Side-chain substitutions in a minibinder against a phage head-tail adaptor

The target was a head-tail adaptor from a Pseudoalteromonas phage, possibly a single domain of the full protein, and the binder was a 74-residue miniprotein. All structures and binding effects described here were computed, and none was measured.

Target sequence: MYRLRASQKRHRAKLFNEEKVQGKRGDSKKLVLLSTVKGLFIKKRGDKDSTDSLEVSTAQATFSCDYRANFESVVCIEVGGIRYNVSDVTNVDLANVKLMFDLERNL

Starting binder sequence: GEYEDVKVEVTPALPIEELSDLAEKYLDPDYLWDVYPDPKGTKSIIEIEFLKKSKKNFLKFLKELKKYGKVRVN

Here is the predicted structure of the unmutated complex.
């Protein structure tokens, strides 16, 4: 299956890329809203009920949406008011149909 | 068919947050929509999916969007 069905696109996300901003004290980086899209958000791990949760310092999730080349530069995704860092971006099957973002944030 | 898929382009580019806010106002929750810029950054794009029988809010959205620039529907 190459693309998400409309019924799977239940979560709206804000996709941010990063722009370098020159300032008084040298260069800094700024998150810039690139896109607002619907996709599929799946939480993977970070459950505090698990014994491993005491040793796990990150929450992990995925967000999948329709492929757009601009989105390969996305570094941060906000879903449900929570910002996640993008640890990897996958063009599923290299087919230019579906992107999958691996997400993590510090707990 | 049951659904329409349309691609709406506004020129010059509208800030993505502003176009997203307009879409939330007129298209949520009944319509699926995605907002993004074109690769050159000269226009803003919203892709919209809706039931063919329920196009009233899409037409209202277009009317409002035309206040912001040149609108093309594909």
């Amino acid at each position: 299956m190459y693309r998400l069905r409309a019924s799977q696109k239940r979560h709206r996300a804000k996709l941010f890329n990063e722009e370098k901003v020159q300032g008084k004290r040298g260069d800094s980086k700024k998150l810039v809203l690139l896109s607002t899209v619907k996709g599929l958000f799946i939480k993977k791990r970070g459950d505090k009920d698990s014994t491993d949760s005491l040793e796990v310092s990150t929450a992990q999730a995925t967000f999948s949406c329709d492929y757009r080349a601009n989105f390969e530069s996305v570094v941060c995704i906000e879903v449900g008011g929570i910002r996640y860092n993008v640890s990897d971006v996958t063009n599923v099957d290299l087919a230019n149909v579906k992107l999958m973002f691996d997400l993590e944030r510090n707990l | 068919g049951e659904y329409e898929d349309v691609k709406v382009e506004v020129t010059p580019a509208l800030p993505i947050e502003e176009l997203s806010d307009l879409a939330e106002k007129y298209l949520d929750p009944d319509y699926l929509w995605d907002v993004y810029p074109d690769p050159k950054g000269t226009k803003s794009i919203i892709e919209i999916e809706f039931l063919k029988k329920s196009k009233k809010n899409f037409l209202k959205f277009l009317k409002e969007l035309k206040k912001y620039g040149k609108v093309r529907v594909n």

The site centred on the target strand from Leu33 to Lys38. Around it lay the basic residues Arg3, Lys9, Arg10, Arg12, Lys14 and Arg68, along with Ala6, Asp66 and Phe71. In the starting model, the binder's second strand paired with this target strand, and its first helix lay alongside. Each variant was made from, and compared with, the best design up to that point, termed the parent sequence.

1. I16L and W33S together sent computed binding sharply down. Binder Ile16, in the first helix, had rested against target Leu33, Leu34 and Ser35. Trp33, in the second strand, had covered target Arg12 and Thr36 and made a backbone hydrogen bond to Arg12. The variant could not be placed reliably on the target. Serine removed a broad aromatic surface and leucine altered the branching of a nonpolar contact, but their effects could not be separated here.

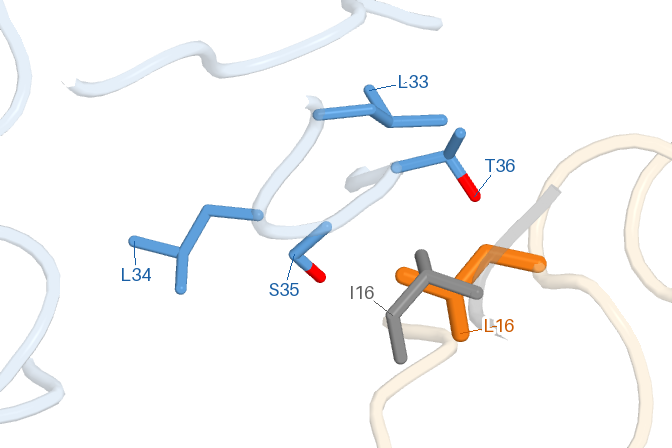
The I16L substitution near target Leu33, Leu34, Ser35 and Thr36, with the old side chain in gray, the new one in orange and target residues in blue. Dashes in these pictures mark polar contacts in a single prediction; the text counts only contacts that most of the models share.

2. With D34Q, computed binding fell steeply. In the binder's second strand, Asp34 had touched target Val37, hydrogen-bonded to the Lys38 backbone and formed a salt bridge with Arg68, although it also lay near the like-charged Asp66. The glutamine variant had no dependable bound arrangement. A longer, neutral but still polar side chain may have given up the salt bridge without fitting well against Val37.

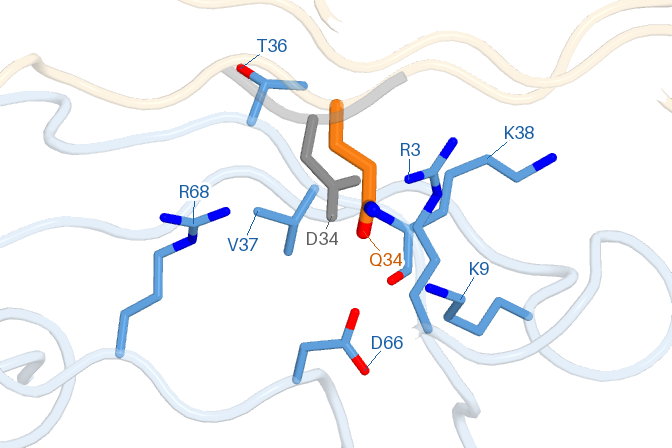
D34Q with nearby target residues, including Val37, Lys38, Asp66 and Arg68.

3. Computed binding went up with A13K. Neither alanine nor lysine at this binder loop position made a lasting contact with the target, so the contacts did not explain the gain. The variant became the parent sequence.

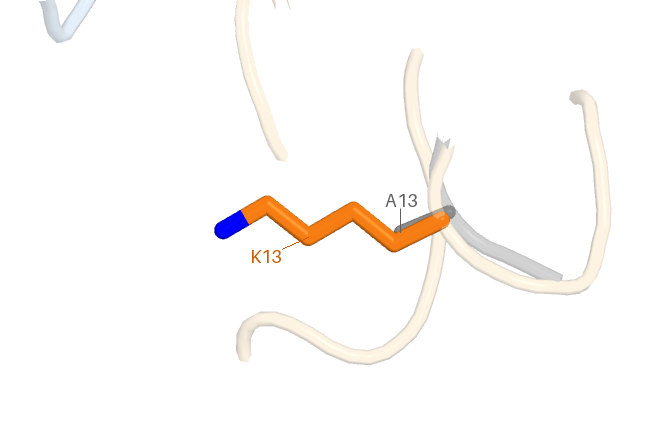
A13K, with no target residue close enough to be drawn.

4. The pair V35E and Y36Q brought a large drop in computed binding. Binder Val35 had hydrogen-bonded through its backbone to target Ser35 and Thr36, while its strand neighbour Tyr36 lay against target Arg68 and Phe71. The variant's position on the target was uncertain. Glutamate favours strands less than valine does, and glutamine lacks an aromatic face, so either could have been responsible.

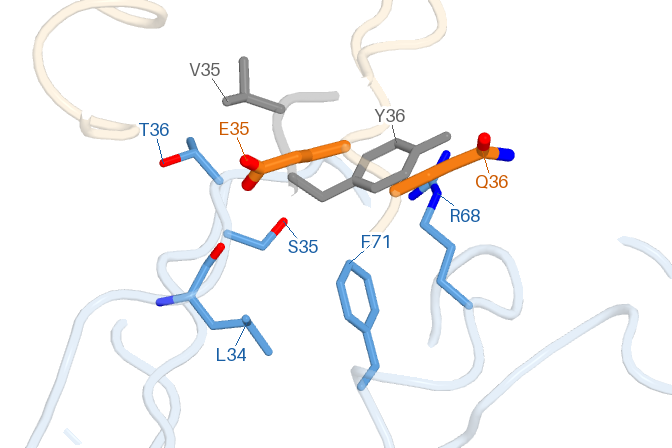
V35E and Y36Q laid onto the parent's pose, near target Leu34, Ser35, Thr36, Arg68 and Phe71.

5. Computed binding also went far down for W33Q with Y36N. These substitutions took both aromatic rings from the binder's second strand, one from target Arg12 and Thr36 and the other from Arg68 and Phe71. No trustworthy complex emerged. Small amides probably could not replace rings that lie flat against arginine side chains, though each position's share was unknown.

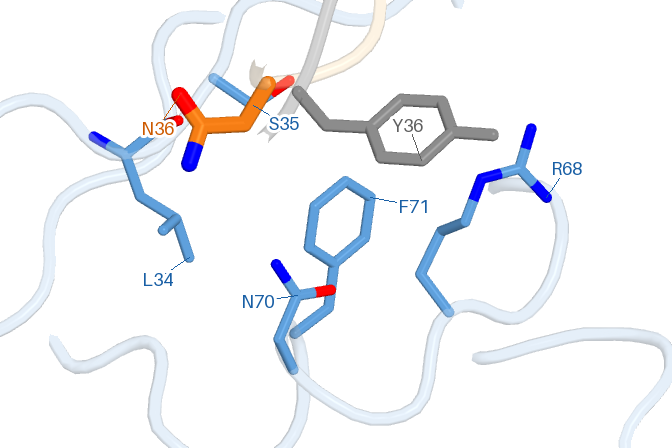
Y36N beside target Leu34, Ser35, Arg68, Asn70 and Phe71.

6. L32D lowered computed binding. In the parent sequence, Leu32 of the binder's second strand touched target Ala6, Lys9 and Lys38. Aspartate stayed against Lys38 and formed a salt bridge with it, but lost the other two contacts. The ion pair apparently did not repay the loss of nonpolar contact.

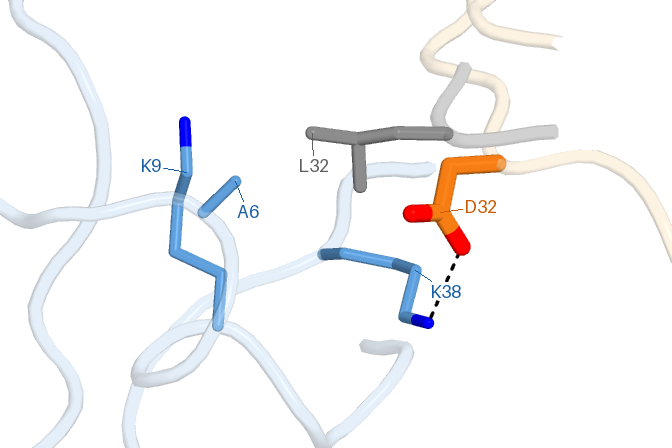
L32D with target Ala6, Lys9 and Lys38.

7. Under L32Y, computed binding again went down. Of leucine's three target partners, tyrosine retained only Lys38. An aspartate and a large ring had both lost Ala6 and Lys9, suggesting that contact with these two residues mattered more than charge or added bulk.

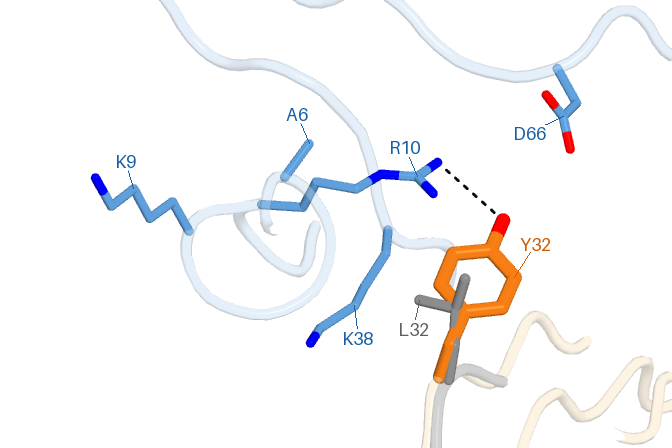
L32Y among target Ala6, Lys9, Arg10, Lys38 and Asp66.

8. Combining Y36H with D38I reduced computed binding greatly. Binder Tyr36 had contacted target Arg68 and Phe71, whereas Asp38, in the following loop, had only grazed target Asn70. The variant yielded no credible placement. Histidine's smaller, more polar ring may have been a poor replacement, but an effect of isoleucine on the loop could not be excluded.

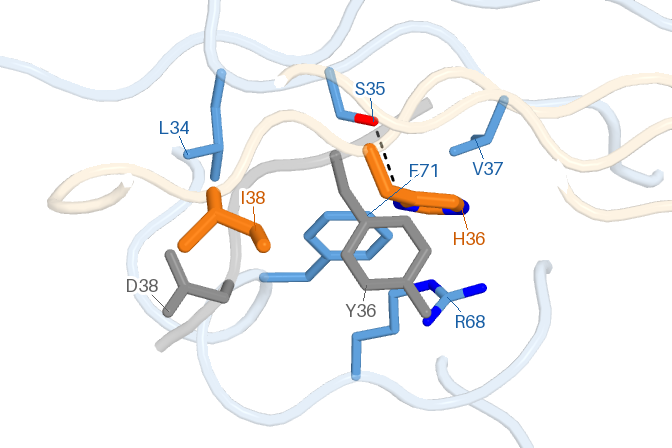
Y36H and D38I near target Leu34, Ser35, Val37, Arg68 and Phe71.

9. S20R drove computed binding far down. Ser20, in the binder's first helix, had hydrogen-bonded to target Thr36, and with arginine the model no longer settled on a reliable complex. The long, positive side chain probably lacked room where the helix met the target strand, and it added charge to the face approaching an already basic site.

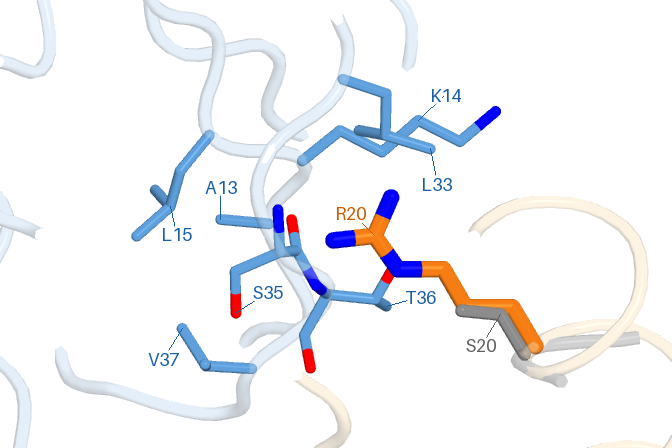
S20R laid onto the parent's pose, with target residues including Lys14, Leu33, Ser35 and Thr36.

10. L32A raised computed binding. Alanine in the binder's second strand kept leucine's contacts with target Ala6 and Lys9 and gave up Lys38. Elsewhere, binder Tyr3 reached target Ala6, Asp30 formed a salt bridge with Arg10, and Tyr31 gained a backbone hydrogen bond to Lys38, while the backbone bond from Pro37 to target Asn70 was lost. A small nonpolar group may have let this end of the strand settle closer, preserving the contacts that aspartate and tyrosine had lost. This variant became the parent sequence.

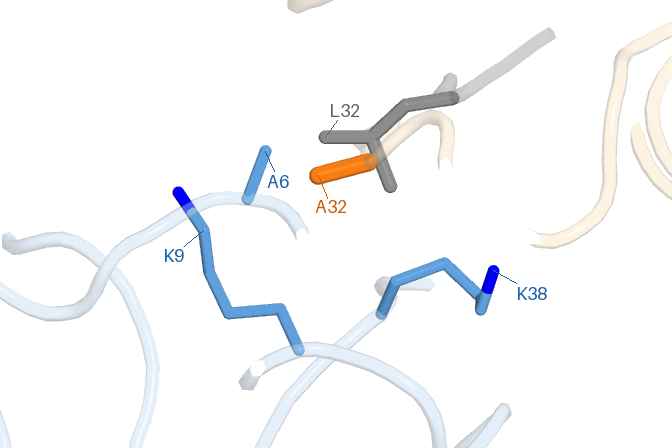
L32A with target Ala6, Lys9 and Lys38.

11. After E17N, computed binding was much lower. Glu17, in the binder's first helix, had formed a salt bridge with target Lys14 and rested against Leu33. The shorter, uncharged asparagine lost the bridge and only brushed Leu33, and the bridge between binder Asp30 and target Arg10 also disappeared. Both the reach and the charge of glutamate were probably useful here.

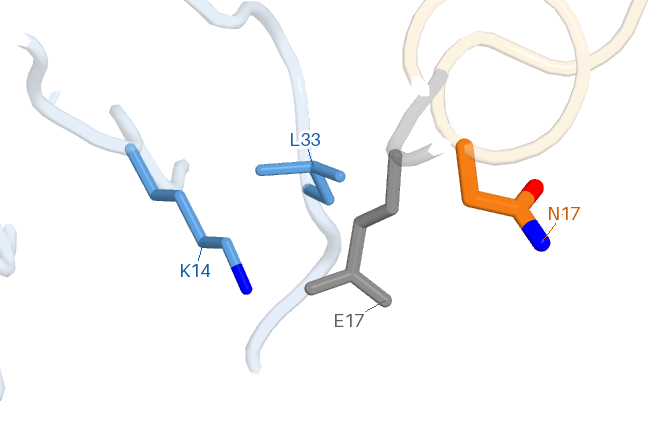
E17N with target Lys14 and Leu33.

12. E24V and D34V together moved computed binding up. In the binder's first helix, Val24 lay against target Arg12, which Glu24 had scarcely reached. In the second strand, Val34 kept contact with target Val37 and Arg68 and added Phe71. It gave up aspartate's salt bridge to Arg68 and hydrogen bond to Lys38, but also removed a negative charge from beside Asp66. Binder Asp28 gained contact with target Lys38 and Glu49 hydrogen-bonded to the Ala6 backbone, while Pro37 left target Leu34. Valine's compact, nonpolar shape may have compensated for the lost polar bonds as glutamine had not, although neither substitution was tested alone. Both were carried into the new parent sequence.

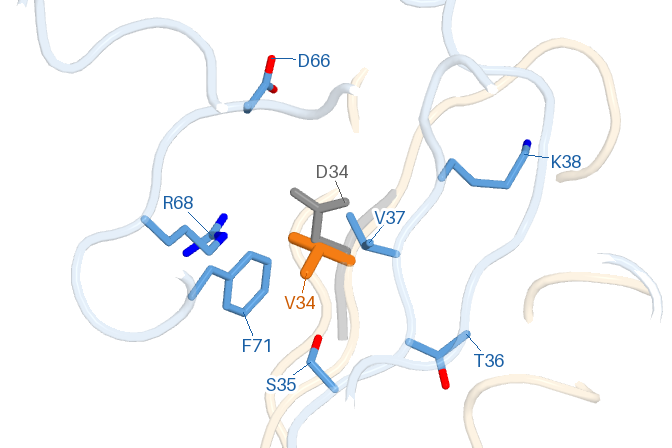
D34V with target residues including Val37, Lys38, Asp66, Arg68 and Phe71.

13. Y3H with A32Y led to a steep fall in computed binding. His3, in the binder's first strand, lost tyrosine's contact with target Ala6. Tyr32 also left Ala6, although it kept Lys9, reached Lys38 and hydrogen-bonded to Asp66. Binder Pro37 regained target Leu34, but Glu17 lost contact with Leu33, and the salt bridges from binder Asp5 to target Arg3 and from Asp30 to Arg10 broke. The result agreed with the earlier cost of tyrosine at position 32, though His3 may have contributed.

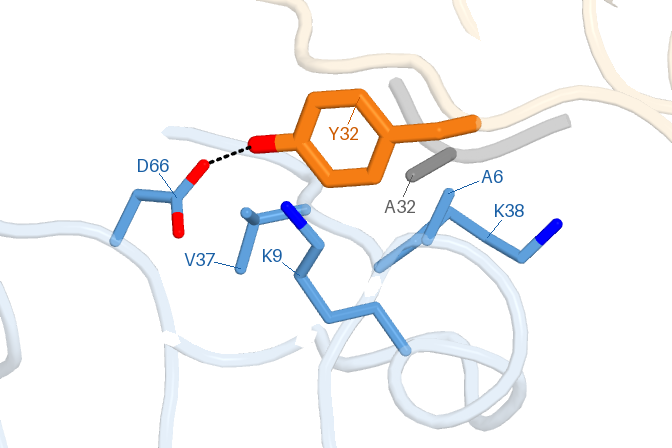
A32Y among target Ala6, Lys9, Val37, Lys38 and Asp66.

14. W33S on its own cut computed binding severely. In the parent sequence, binder Trp33 spanned target Arg12, Thr36 and Lys38 and paired with Lys38 through the backbone. With serine, no convincing complex was predicted. Because serine can make the same backbone bonds, the loss pointed to the indole ring. It also suggested that W33S could have sufficed for the drop in the first variant, leaving the effect of I16L unresolved.

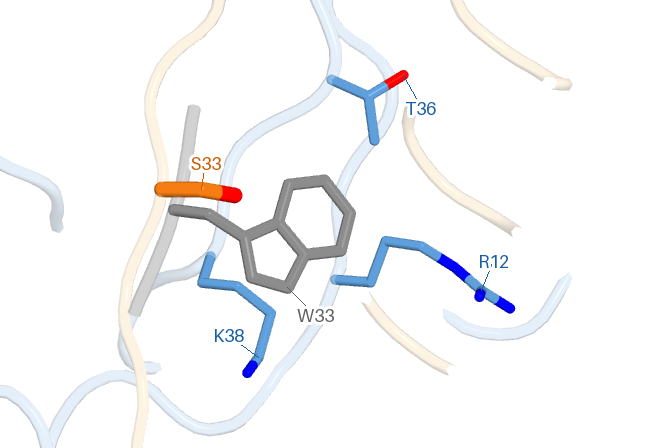
W33S laid onto the parent's pose, beside target Arg12, Thr36 and Lys38.

15. E47D left computed binding about level. Both acids formed a salt bridge from the binder's third strand to target Arg68, whose flexible side chain presumably accommodated the shorter partner. The parent sequence retained Glu47.

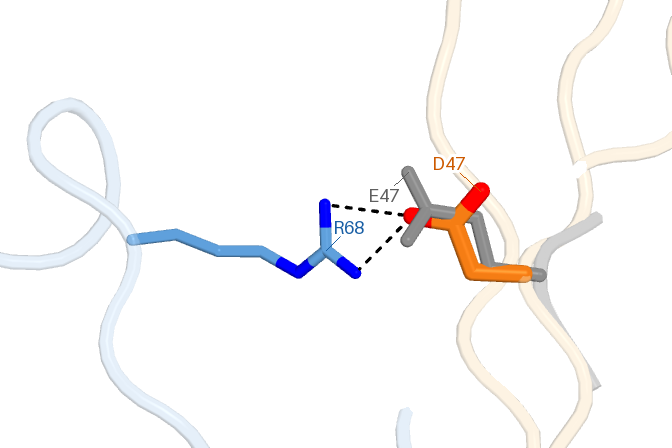
E47D with target Arg68.

16. With A32D, computed binding went down heavily. Binder Ala32 had nestled against target Ala6 and Lys9, and the aspartate variant could not be positioned with any certainty. As with L32D, a carboxylate seemed ill suited to this close nonpolar contact despite the neighbouring lysines, and the nearby target Asp66 may have added repulsion.

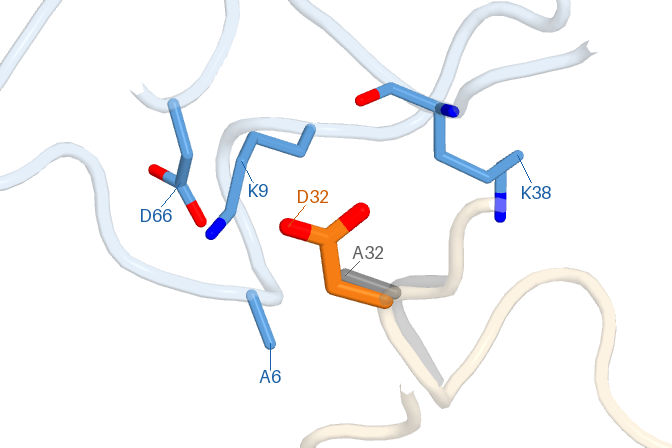
A32D laid onto the parent's pose, near target Ala6, Lys9, Lys38 and Asp66.

17. Y36F produced a large decrease in computed binding. Phenylalanine lay against target Arg68 just as the binder's tyrosine had, but binder Asp28 lost its contact with target Lys38, and Glu49 lost its hydrogen bond to the Ala6 backbone. Only a hydroxyl had been removed, and no bond to the target had been attributed to it, so the local contacts did not explain the size of the effect.

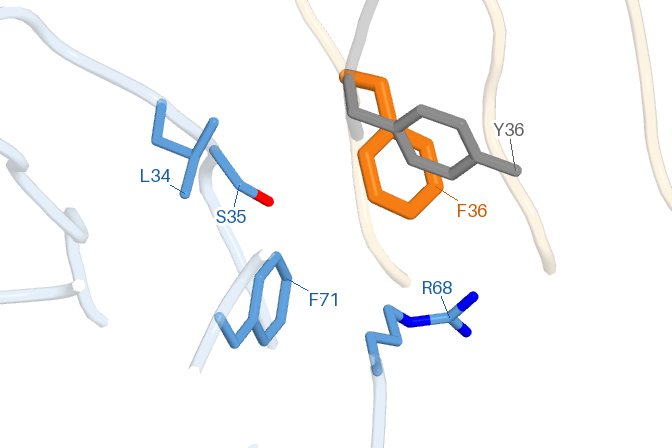
Y36F with target Leu34, Ser35, Arg68 and Phe71.

The best design overall was variant 12, which carried A13K, E24V, L32A and D34V. Its computed binding was far above that of the starting design, and its interface was predicted with confidence.

Final binder sequence: GEYEDVKVEVTPKLPIEELSDLAVKYLDPDYAWVVYPDPKGTKSIIEIEFLKKSKKNFLKFLKELKKYGKVRVN

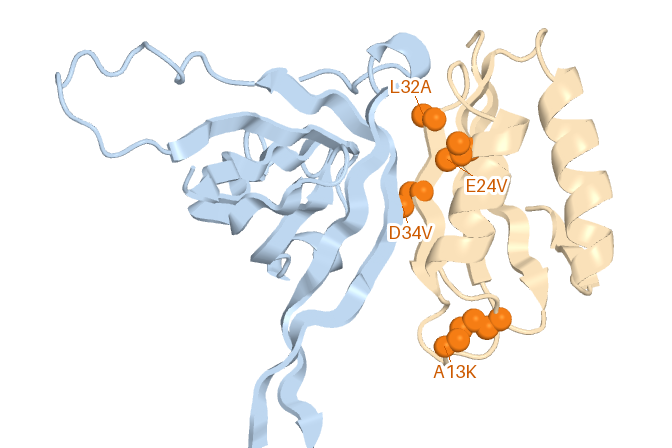
The final complex, with the target in pale blue, the binder in pale orange and side chains that differ from the start as orange spheres.

The predictions favoured a binder whose second strand paired with target Ser35 to Lys38 through the backbones of Trp33 and Val35. On that strand they favoured a small nonpolar residue at position 32 against target Ala6 and Lys9, tryptophan at 33 across Arg12, Thr36 and Lys38, and tyrosine specifically at 36 against Arg68. Valines at 34, facing target Val37 and Phe71, and at 24, facing Arg12, were favoured as a pair. In the helix, the preferred residues were a small hydrogen-bonding serine at 20 for target Thr36 and glutamate at 17 for Lys14, with Ile16 retained against Leu33. Lys13 was favoured for reasons the contacts did not reveal.

Around this core, binder Asp5, Asp28, Asp30, Glu47 and Glu49 paired with the target's arginines and lysines, and either acid served at 47. A basic site did not, however, make acid welcome everywhere. The predictions argued against aspartate or tyrosine at binder position 32, glutamine at 34, arginine at 20 and asparagine at 17, and against replacing Trp33 or Tyr36, even with a residue as similar to tyrosine as phenylalanine.